The binder, a nanobody, covered a largely helical surface on a nuclear transport factor 2 family protein from Burkholderiales. Small nonpolar side chains lay there among threonines and charged residues.

Target sequence: MSPKEIVEAWHVTWRTDVAEANKLYLAENVKVLLPGAKAVVGWEAANAHFLRVAAGLNAQTLIMDPAYIVSISEGNKVARRFWLDIESTDGRKCEMFVFNFYIVEDGKIVHFEEHFDTYARAGSTDLSAYRKDHDPKAWIIH

Starting nanobody, numbered sequentially along the chain: QVQLQESGGGLVQAGGSLRLSCAASGSIDSSAIVGWYRQAPGKQREFVAISYQTILVYAGSVKGRFTISRDNAKNTVYLQMNSLEPEDTAVYYCNVIQKNSQYWGQGTQVTVSA

A model of the two together, with the target as the first chain:
């Protein structure tokens, strides 16, 4: 599988089985970088981190329209832009662009870097009115 | 809105083969994520196979024995199951994710006798 295909395989598997996605596609020495957070280092810490993330989300409302995913790669480096529509278990909803950067080595993700609007993710501003007047999906290349 | 209906399940002896079909009532987008899942009695539902564009992902327990495919012209997803084992006994469900929605079939029973 290409580096892009490894990254997409993690995402599609993670949606339904977080532990299996991490087993199949995360390296033992993986580093996970998130906005405003301490880096998560090593497979066990990364697996625990993604399990906590999934536990905080209402899995039945976590939807990602695959038509709007754009992945670009050069060598073993992958950039992925997507639109995330999520609901937390506490009922907060968030829609945001997410830009991730990955490095893939030997069929495994060794670097997982995620960027999003932390203000929107915190639920501090109701962005629904803005996004109704501006359809960011209109930019999405098919 | 898409409705999914599985077929092709049944009783088979260990080492046998089955082909499951999942017919969709509407079109399946070329960008759709399609998959097969299974649930054995008293267990949680687990993924079996996922197809997205050129990407195929299999659960470790079925890799090399099962093959997911799709025919978008017929709006149908398939699961070819070879070298069946009693541990493969479960209700098998088809899943399609497209257009910001997730769709499930009603399931088809697969029973593998020793």
């Amino acid at each position: 599988m290409s580096p892009k295909e490894i990254v997409e395989a993690w995402h599609v598997t993670w949606r339904t089985d977080v532990a299996e996605a991490n087993k199949l596609y995360l390296a033992e020495n993986v580093k996970v970088l998130l906005p405003g957070a301490k880096a998560v280092v090593g497979w066990e810490a990364a697996n625990a981190h993604f399990l906590r993330v999934a536990a905080g989300l209402n899995a039945q409302t976590l939807i990602m329209d695959p038509a709007y995913i754009v992945s670009i790669s050069e060598g073993n480096k992958v950039a992925r832009r997507f639109w995330l529509d999520i609901e937390s278990t506490d009922g907060r909803k968030c829609e945001m662009f997410v830009f991730n950067f990955y490095i893939v080595e030997d069929g495994k993700i060794v670097h997982f870097e995620e960027h999003f609007d932390t203000y929107a993710r915190a639920g501090s501003t109701d962005l629904s009115a803005y996004r109704k007047d501006h359809d960011p999906k209109a930019w999405i290349i098919h | 809105q898409v409705q999914l209906q599985e077929s092709g399940g049944g009783l088979v002896q260990a080492g046998g083969s089955l082909r499951l079909s999942c017919a969709a009532s509407g079109s399946i987008d070329s960008s759709a994520i399609v998959g097969w899942y299974r649930q054995a009695p008293g267990k949680q539902r687990e993924f079996v196979a996922i197809s997205y564009q050129t990407i195929l992902v299999y659960a470790g327990s079925v890799k090399g024995r099962f093959t997911i495919s799709r025919d978008n012209a017929k709006n149908t997803v398939y699961l070819q199951m070879n070298s069946l084992e009693p541990e493969d006994t479960a209700v098998y469900y088809c899943n399609v994710i497209q257009k910001n929605s997730q769709y499930w079939g009603q399931g088809t029973q697969v029973t593998v006798s020793a």

Initially, binder CDR2 lay along the target helix bearing E5, E8, A9 and V12. Framework residues Y37 and F47 covered the target from T13 to E20, CDR1 reached target V12 and P66, and CDR3 met target R15 and D65.

All structures and effects of sequence changes were inferred by computation, not measured. Each round made substitutions in the parent sequence, the best design up to that point.

## Round 1: S31I and Y58R

When S31I in CDR1 and Y58R in CDR2 were introduced, predicted binding weakened. Binder I31 rested against target A67, whereas serine had grazed P66, and R58 traded a marginal contact with target L24 for one with M1. The binder shifted: Y52 gained a hydrogen bond to target E8, but T54 lost its bond to E5, and F47 left T13 and D17. Those losses may have outweighed the gains.

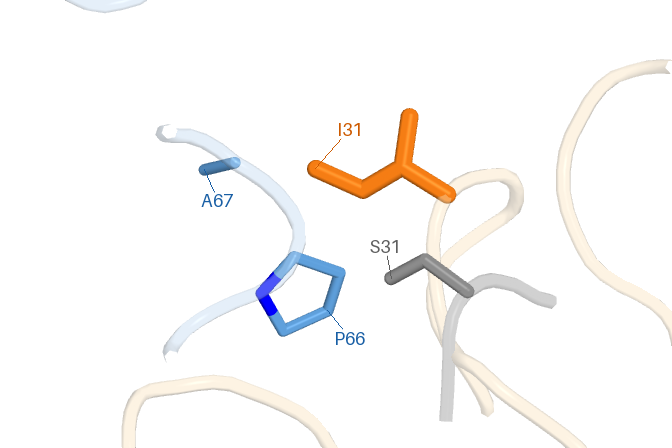
S31I beside target P66 and A67, with the old side chain gray, the new one orange and target residues blue. The close-ups each come from a single predicted structure, whose polar contacts are dashed; the text goes by what most predictions agree on, which may be fewer bonds.

## Round 2: I55E, V57I and K99H

Against the parent sequence, the I55E, V57I and K99H variant lost heavily on predicted affinity, and no reliable complex emerged. Binder I55 had covered target E5, E8 and A9, so a glutamate there plausibly met repulsion. Binder V57 had touched A9 and Y25, while K99 only brushed D65.

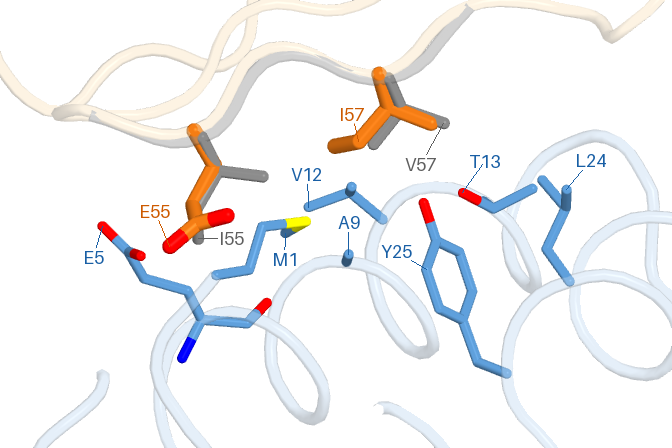
I55E and V57I, overlaid on the parent pose, near target A9, V12 and Y25.

## Round 3: Y52L, S101L and Q102E

With Y52L in CDR2 and S101L and Q102E in CDR3, expected binding decreased sharply. The model could not place the binder with confidence. Its Y52 ring had spanned target E8, V12 and P66, a reach that leucine perhaps could not match; the two CDR3 residues had made only glancing contacts.

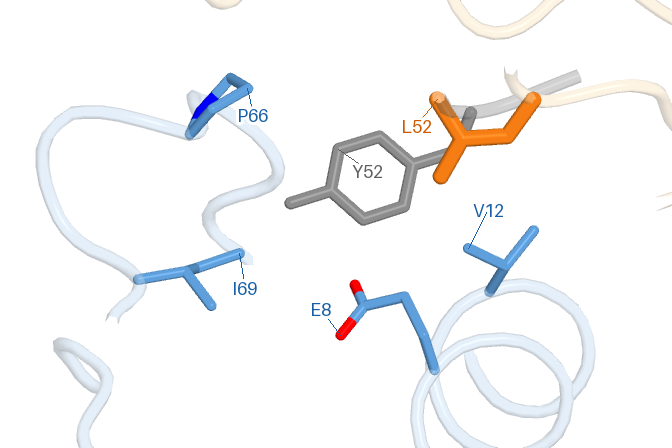
Y52L among target E8, V12, P66 and I69.

## Round 4: V34M and Q102R

Owing to V34M in CDR1 and Q102R in CDR3, the modelled complex strengthened. Binder Q102 had skimmed target R15, whereas R102 lay against T16 and hydrogen-bonded to its backbone, a role suited to a long hydrogen-bond donor. Position 34 made no steady contact before or after, though an indirect effect remained possible.

The pose shifted, and binder Y37 exchanged packing on target T16 for a bond to its backbone. Binder I33 moved from P66 to R15, S31 settled against P66, and T54 lost its bond to E5. Both substitutions were carried forward.

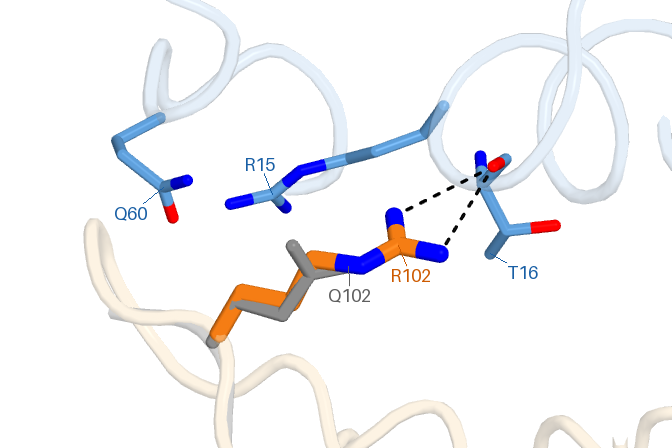
Q102R near target R15, T16 and Q60, with the old binder overlaid on the new pose.

## Round 5: I50S, V57F and S101Y

With I50S, V57F and S101Y, predicted affinity fell steeply, and the binding geometry became uncertain. Binder I50 had covered target V12 and T13, which a small polar serine would probably leave exposed. Phenylalanine might also have crowded target Y25, the partner of V57. Binder S101 had been peripheral.

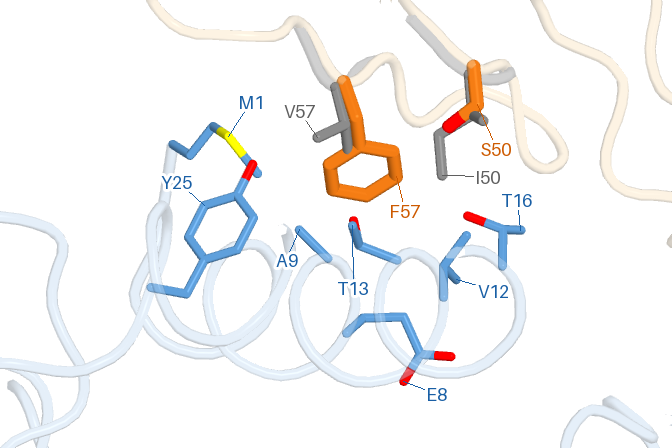
I50S and V57F, overlaid on the parent pose, near target V12, T13 and Y25.

## Round 6: Q53Y and I55Y

Introducing Q53Y and I55Y into CDR2 greatly weakened predicted binding, leaving no dependable pose. Binder Q53 had just reached target P66, while I55 sat against E8 and A9. Two added rings may have been too bulky for this helix face.

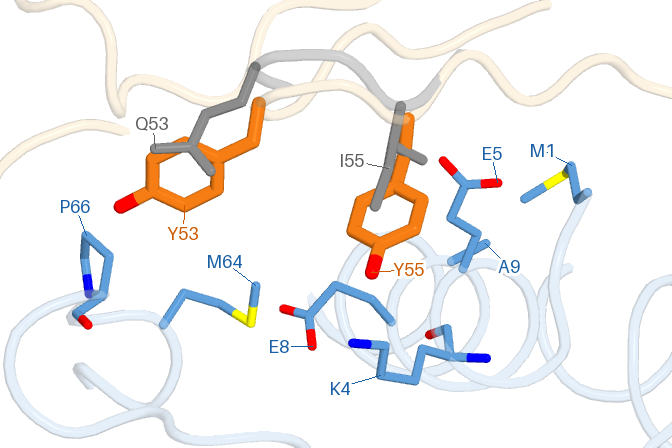
Q53Y and I55Y, overlaid on the parent pose, near target E8, A9 and P66.

## Round 7: S31N, I55L and K99G

The S31N, I55L and K99G variant beat the parent sequence on predicted affinity. Binder N31 kept the contact with target P66. Leucine, branching farther from the backbone than isoleucine, retained target E8 and A9 and also reached V12. In CDR3, K99 had grazed target R15 and L62, whereas G99 formed a backbone hydrogen bond with R15, perhaps because losing the side chain allowed a closer approach. Their separate contributions were unresolved, and all three entered the parent sequence.

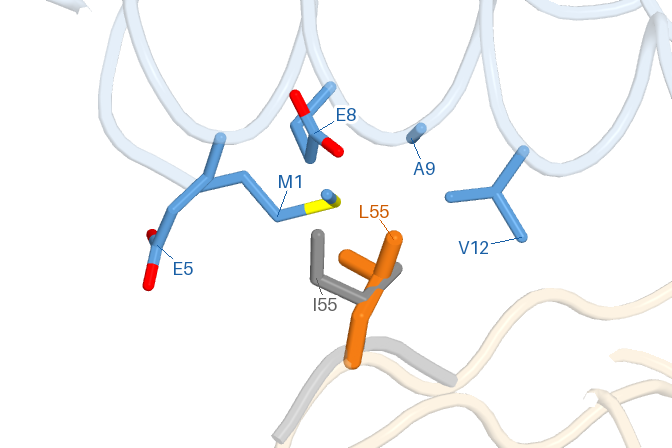
I55L beside target E8, A9 and V12.

## Round 8: L55D and Y58N

Once L55D and Y58N were made, binding was expected to drop far below that of the parent sequence. No convincing complex was found. Aspartate probably sacrificed the nonpolar cover that binder L55 gave target A9 and V12, while bringing negative charge near E8. Binder Y58 had only skirted L24.

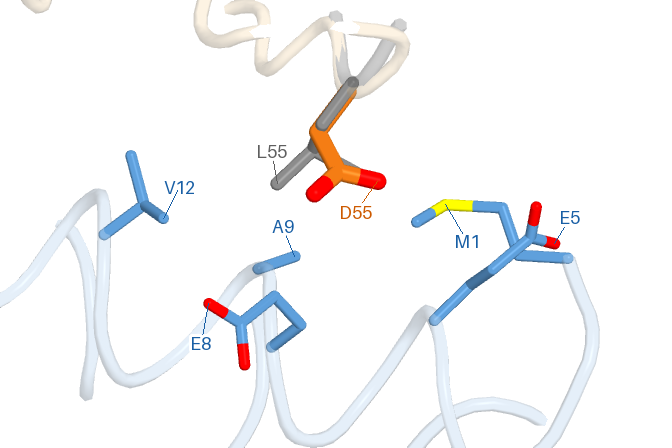
L55D, overlaid on the parent pose, near target E5, E8, A9 and V12.

## Round 9: I50Y, V57I and Y58F

Owing to I50Y, V57I and Y58F, all in CDR2, the modelled complex weakened severely and lost its defined arrangement. The latter two changes were conservative, which cast suspicion on tyrosine replacing binder I50 against target V12 and T13. Together with round 5, this suggested a site suited to a medium-sized aliphatic group.

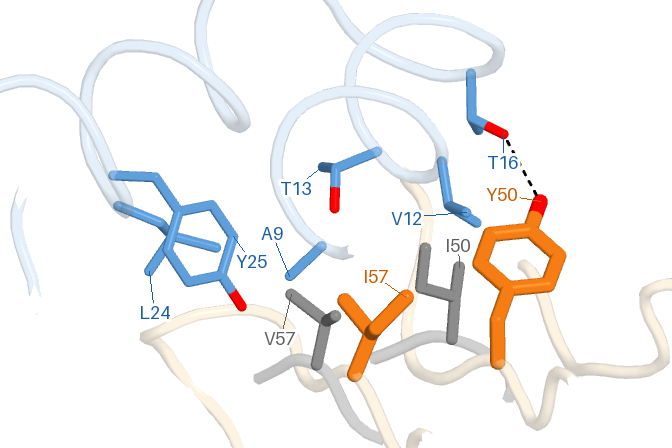
I50Y and V57I near target V12, T13 and Y25.

## Round 10: V57I and R102Q

With V57I and R102Q, predicted affinity fell. Binder I57 kept target Y25 and added A9, but Q102 lost the arginine's hydrogen bond to the T16 backbone. Binder Y37 likewise reverted from bonding to packing against T16, I33 left R15 and T16, and Y52 gained contact with E8. The pattern suggested that R102 helped organize the contacts around target T16, although V57I could have contributed to the decline.

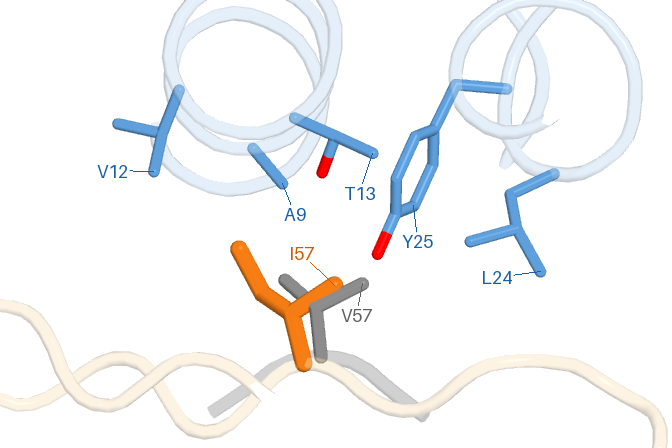
V57I near target A9, L24 and Y25.

## Round 11: V57Q, Y58L and I97R

When V57Q, Y58L and I97R were introduced, predicted binding weakened drastically, and the binder's placement became unreliable. In CDR3, I97 had rested against target R15 and T16, so arginine risked putting like charges together. Glutamine also made the binder's contact point for target Y25 polar, while Y58 had little contact to lose.

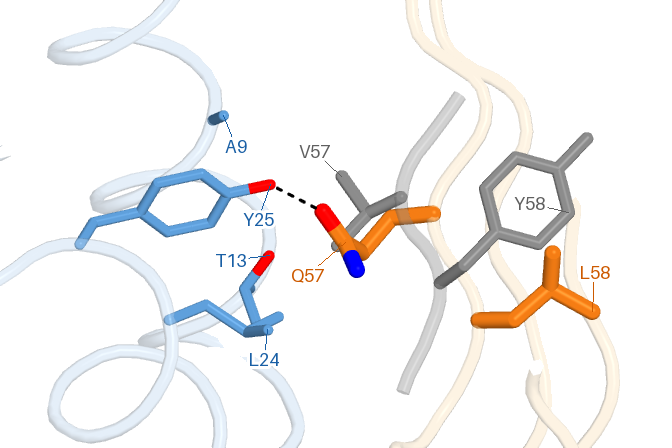
V57Q and Y58L near target L24 and Y25.

## Round 12: Y58W and G99Y

Against the parent sequence, the Y58W and G99Y variant lost by a wide margin on predicted affinity. Binder W58 only brushed target E20 and L24. Binder Y99 grazed R15 and T61 but lacked glycine's backbone hydrogen bond to R15, and Y37 gained packing against T16. The large rings thus added little contact, and the lost bond offered a plausible partial explanation.

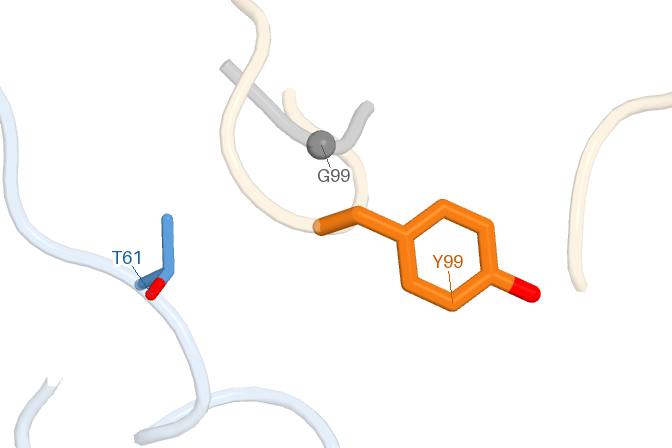
G99Y beside target T61.

## Round 13: L55W and A59L

With L55W and A59L in CDR2, expected binding decreased greatly, and no trustworthy pose remained. Binder A59 had scarcely met target E20. Tryptophan, like tyrosine earlier, may have been too large for the place of L55 against target E8, A9 and V12.

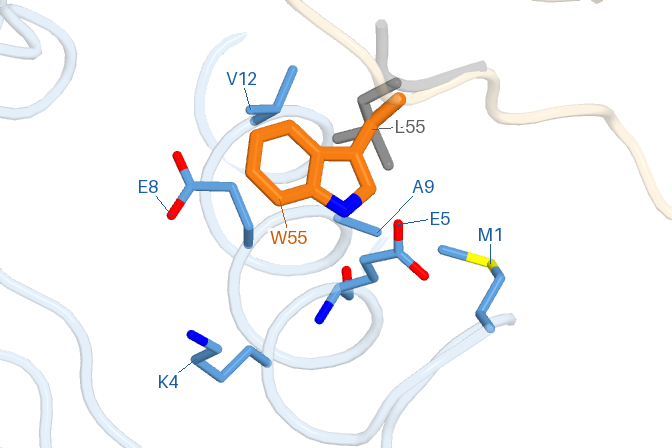
L55W, overlaid on the parent pose, near target E8, A9 and V12.

## Round 14: L55Q and Y58R

Owing to L55Q and Y58R, the modelled complex became much weaker, with the binder's orientation unresolved. Y58R had been compatible with a defined pose in round 1, albeit in another background. The likelier cause was therefore a polar amide replacing binder L55 over target A9 and V12.

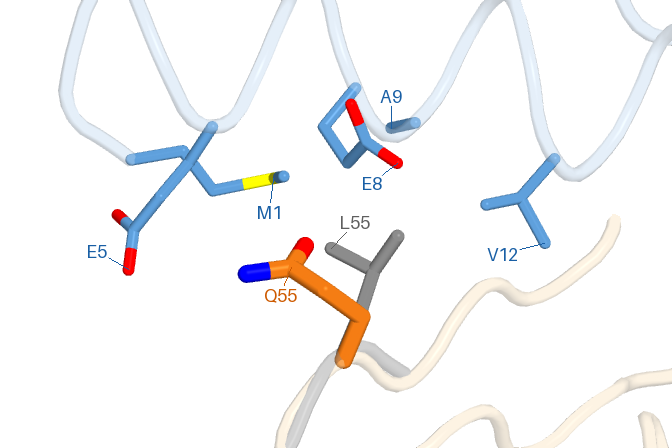
L55Q, overlaid on the parent pose, near target E8, A9 and V12.

## Round 15: N31F and N100S

With N31F in CDR1 and N100S in CDR3, predicted affinity rose. Binder F31 extended the contact at target P66 to include D65; aromatic rings often pair well with proline. Binder S100 gave up the asparagine's packing against T61 and only skimmed R15, Q60 and T61, while I50 additionally reached T16. The added packing may explain the gain, though neither substitution was tested alone. Both were kept.

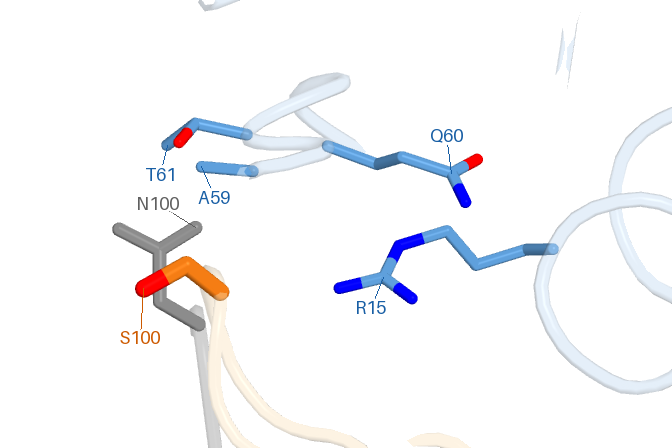
N100S near target R15, Q60 and T61.

## What the predictions favored

The round 15 design was the best overall, with a confidently modelled interface and far better predicted binding than the start. It carried S31F, V34M, I55L, K99G, N100S and Q102R.

Final nanobody: QVQLQESGGGLVQAGGSLRLSCAASGSIDSFAIMGWYRQAPGKQREFVAISYQTLLVYAGSVKGRFTISRDNAKNTVYLQMNSLEPEDTAVYYCNVIQGSSRYWGQGTQVTVSA

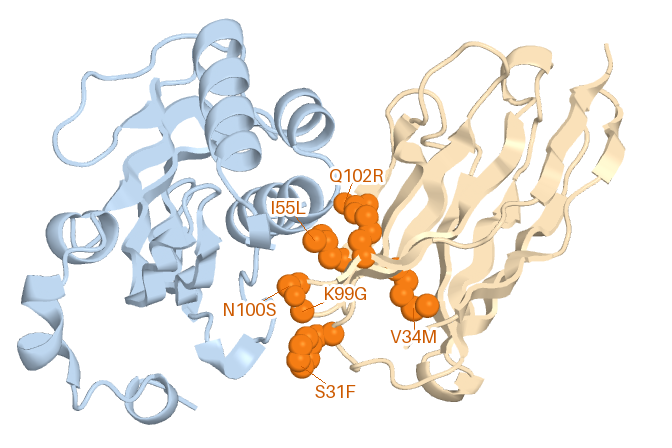
The final complex, with the target pale blue, the binder pale orange and side chains differing from the start as orange spheres.

The predictions favored medium-sized aliphatic side chains along the target helix: binder L55 over E8, A9 and V12, I50 over V12, T13 and T16, and I33 and I97 against R15 and T16. Binder V57 met target Y25. Aromatic residues flanked this core, with F31 at target D65 and P66, F47 at T13, D17 and E20, and Y52 covering V12 and bonding to the M64 backbone. Polar anchoring came from binder Y37 and R102, both bonded to the target T16 backbone, and from the backbone of G99, bonded to R15.

Because substitutions always came in groups, the warnings were inferences. The predictions disfavored charged, polar or aromatic residues at binder position 55, serine or tyrosine at 50, leucine at 52, arginine at 97, a bulky ring at 99, and loss of R102. Every variant that replaced binder Y58 also fared worse, which its marginal contacts did not explain.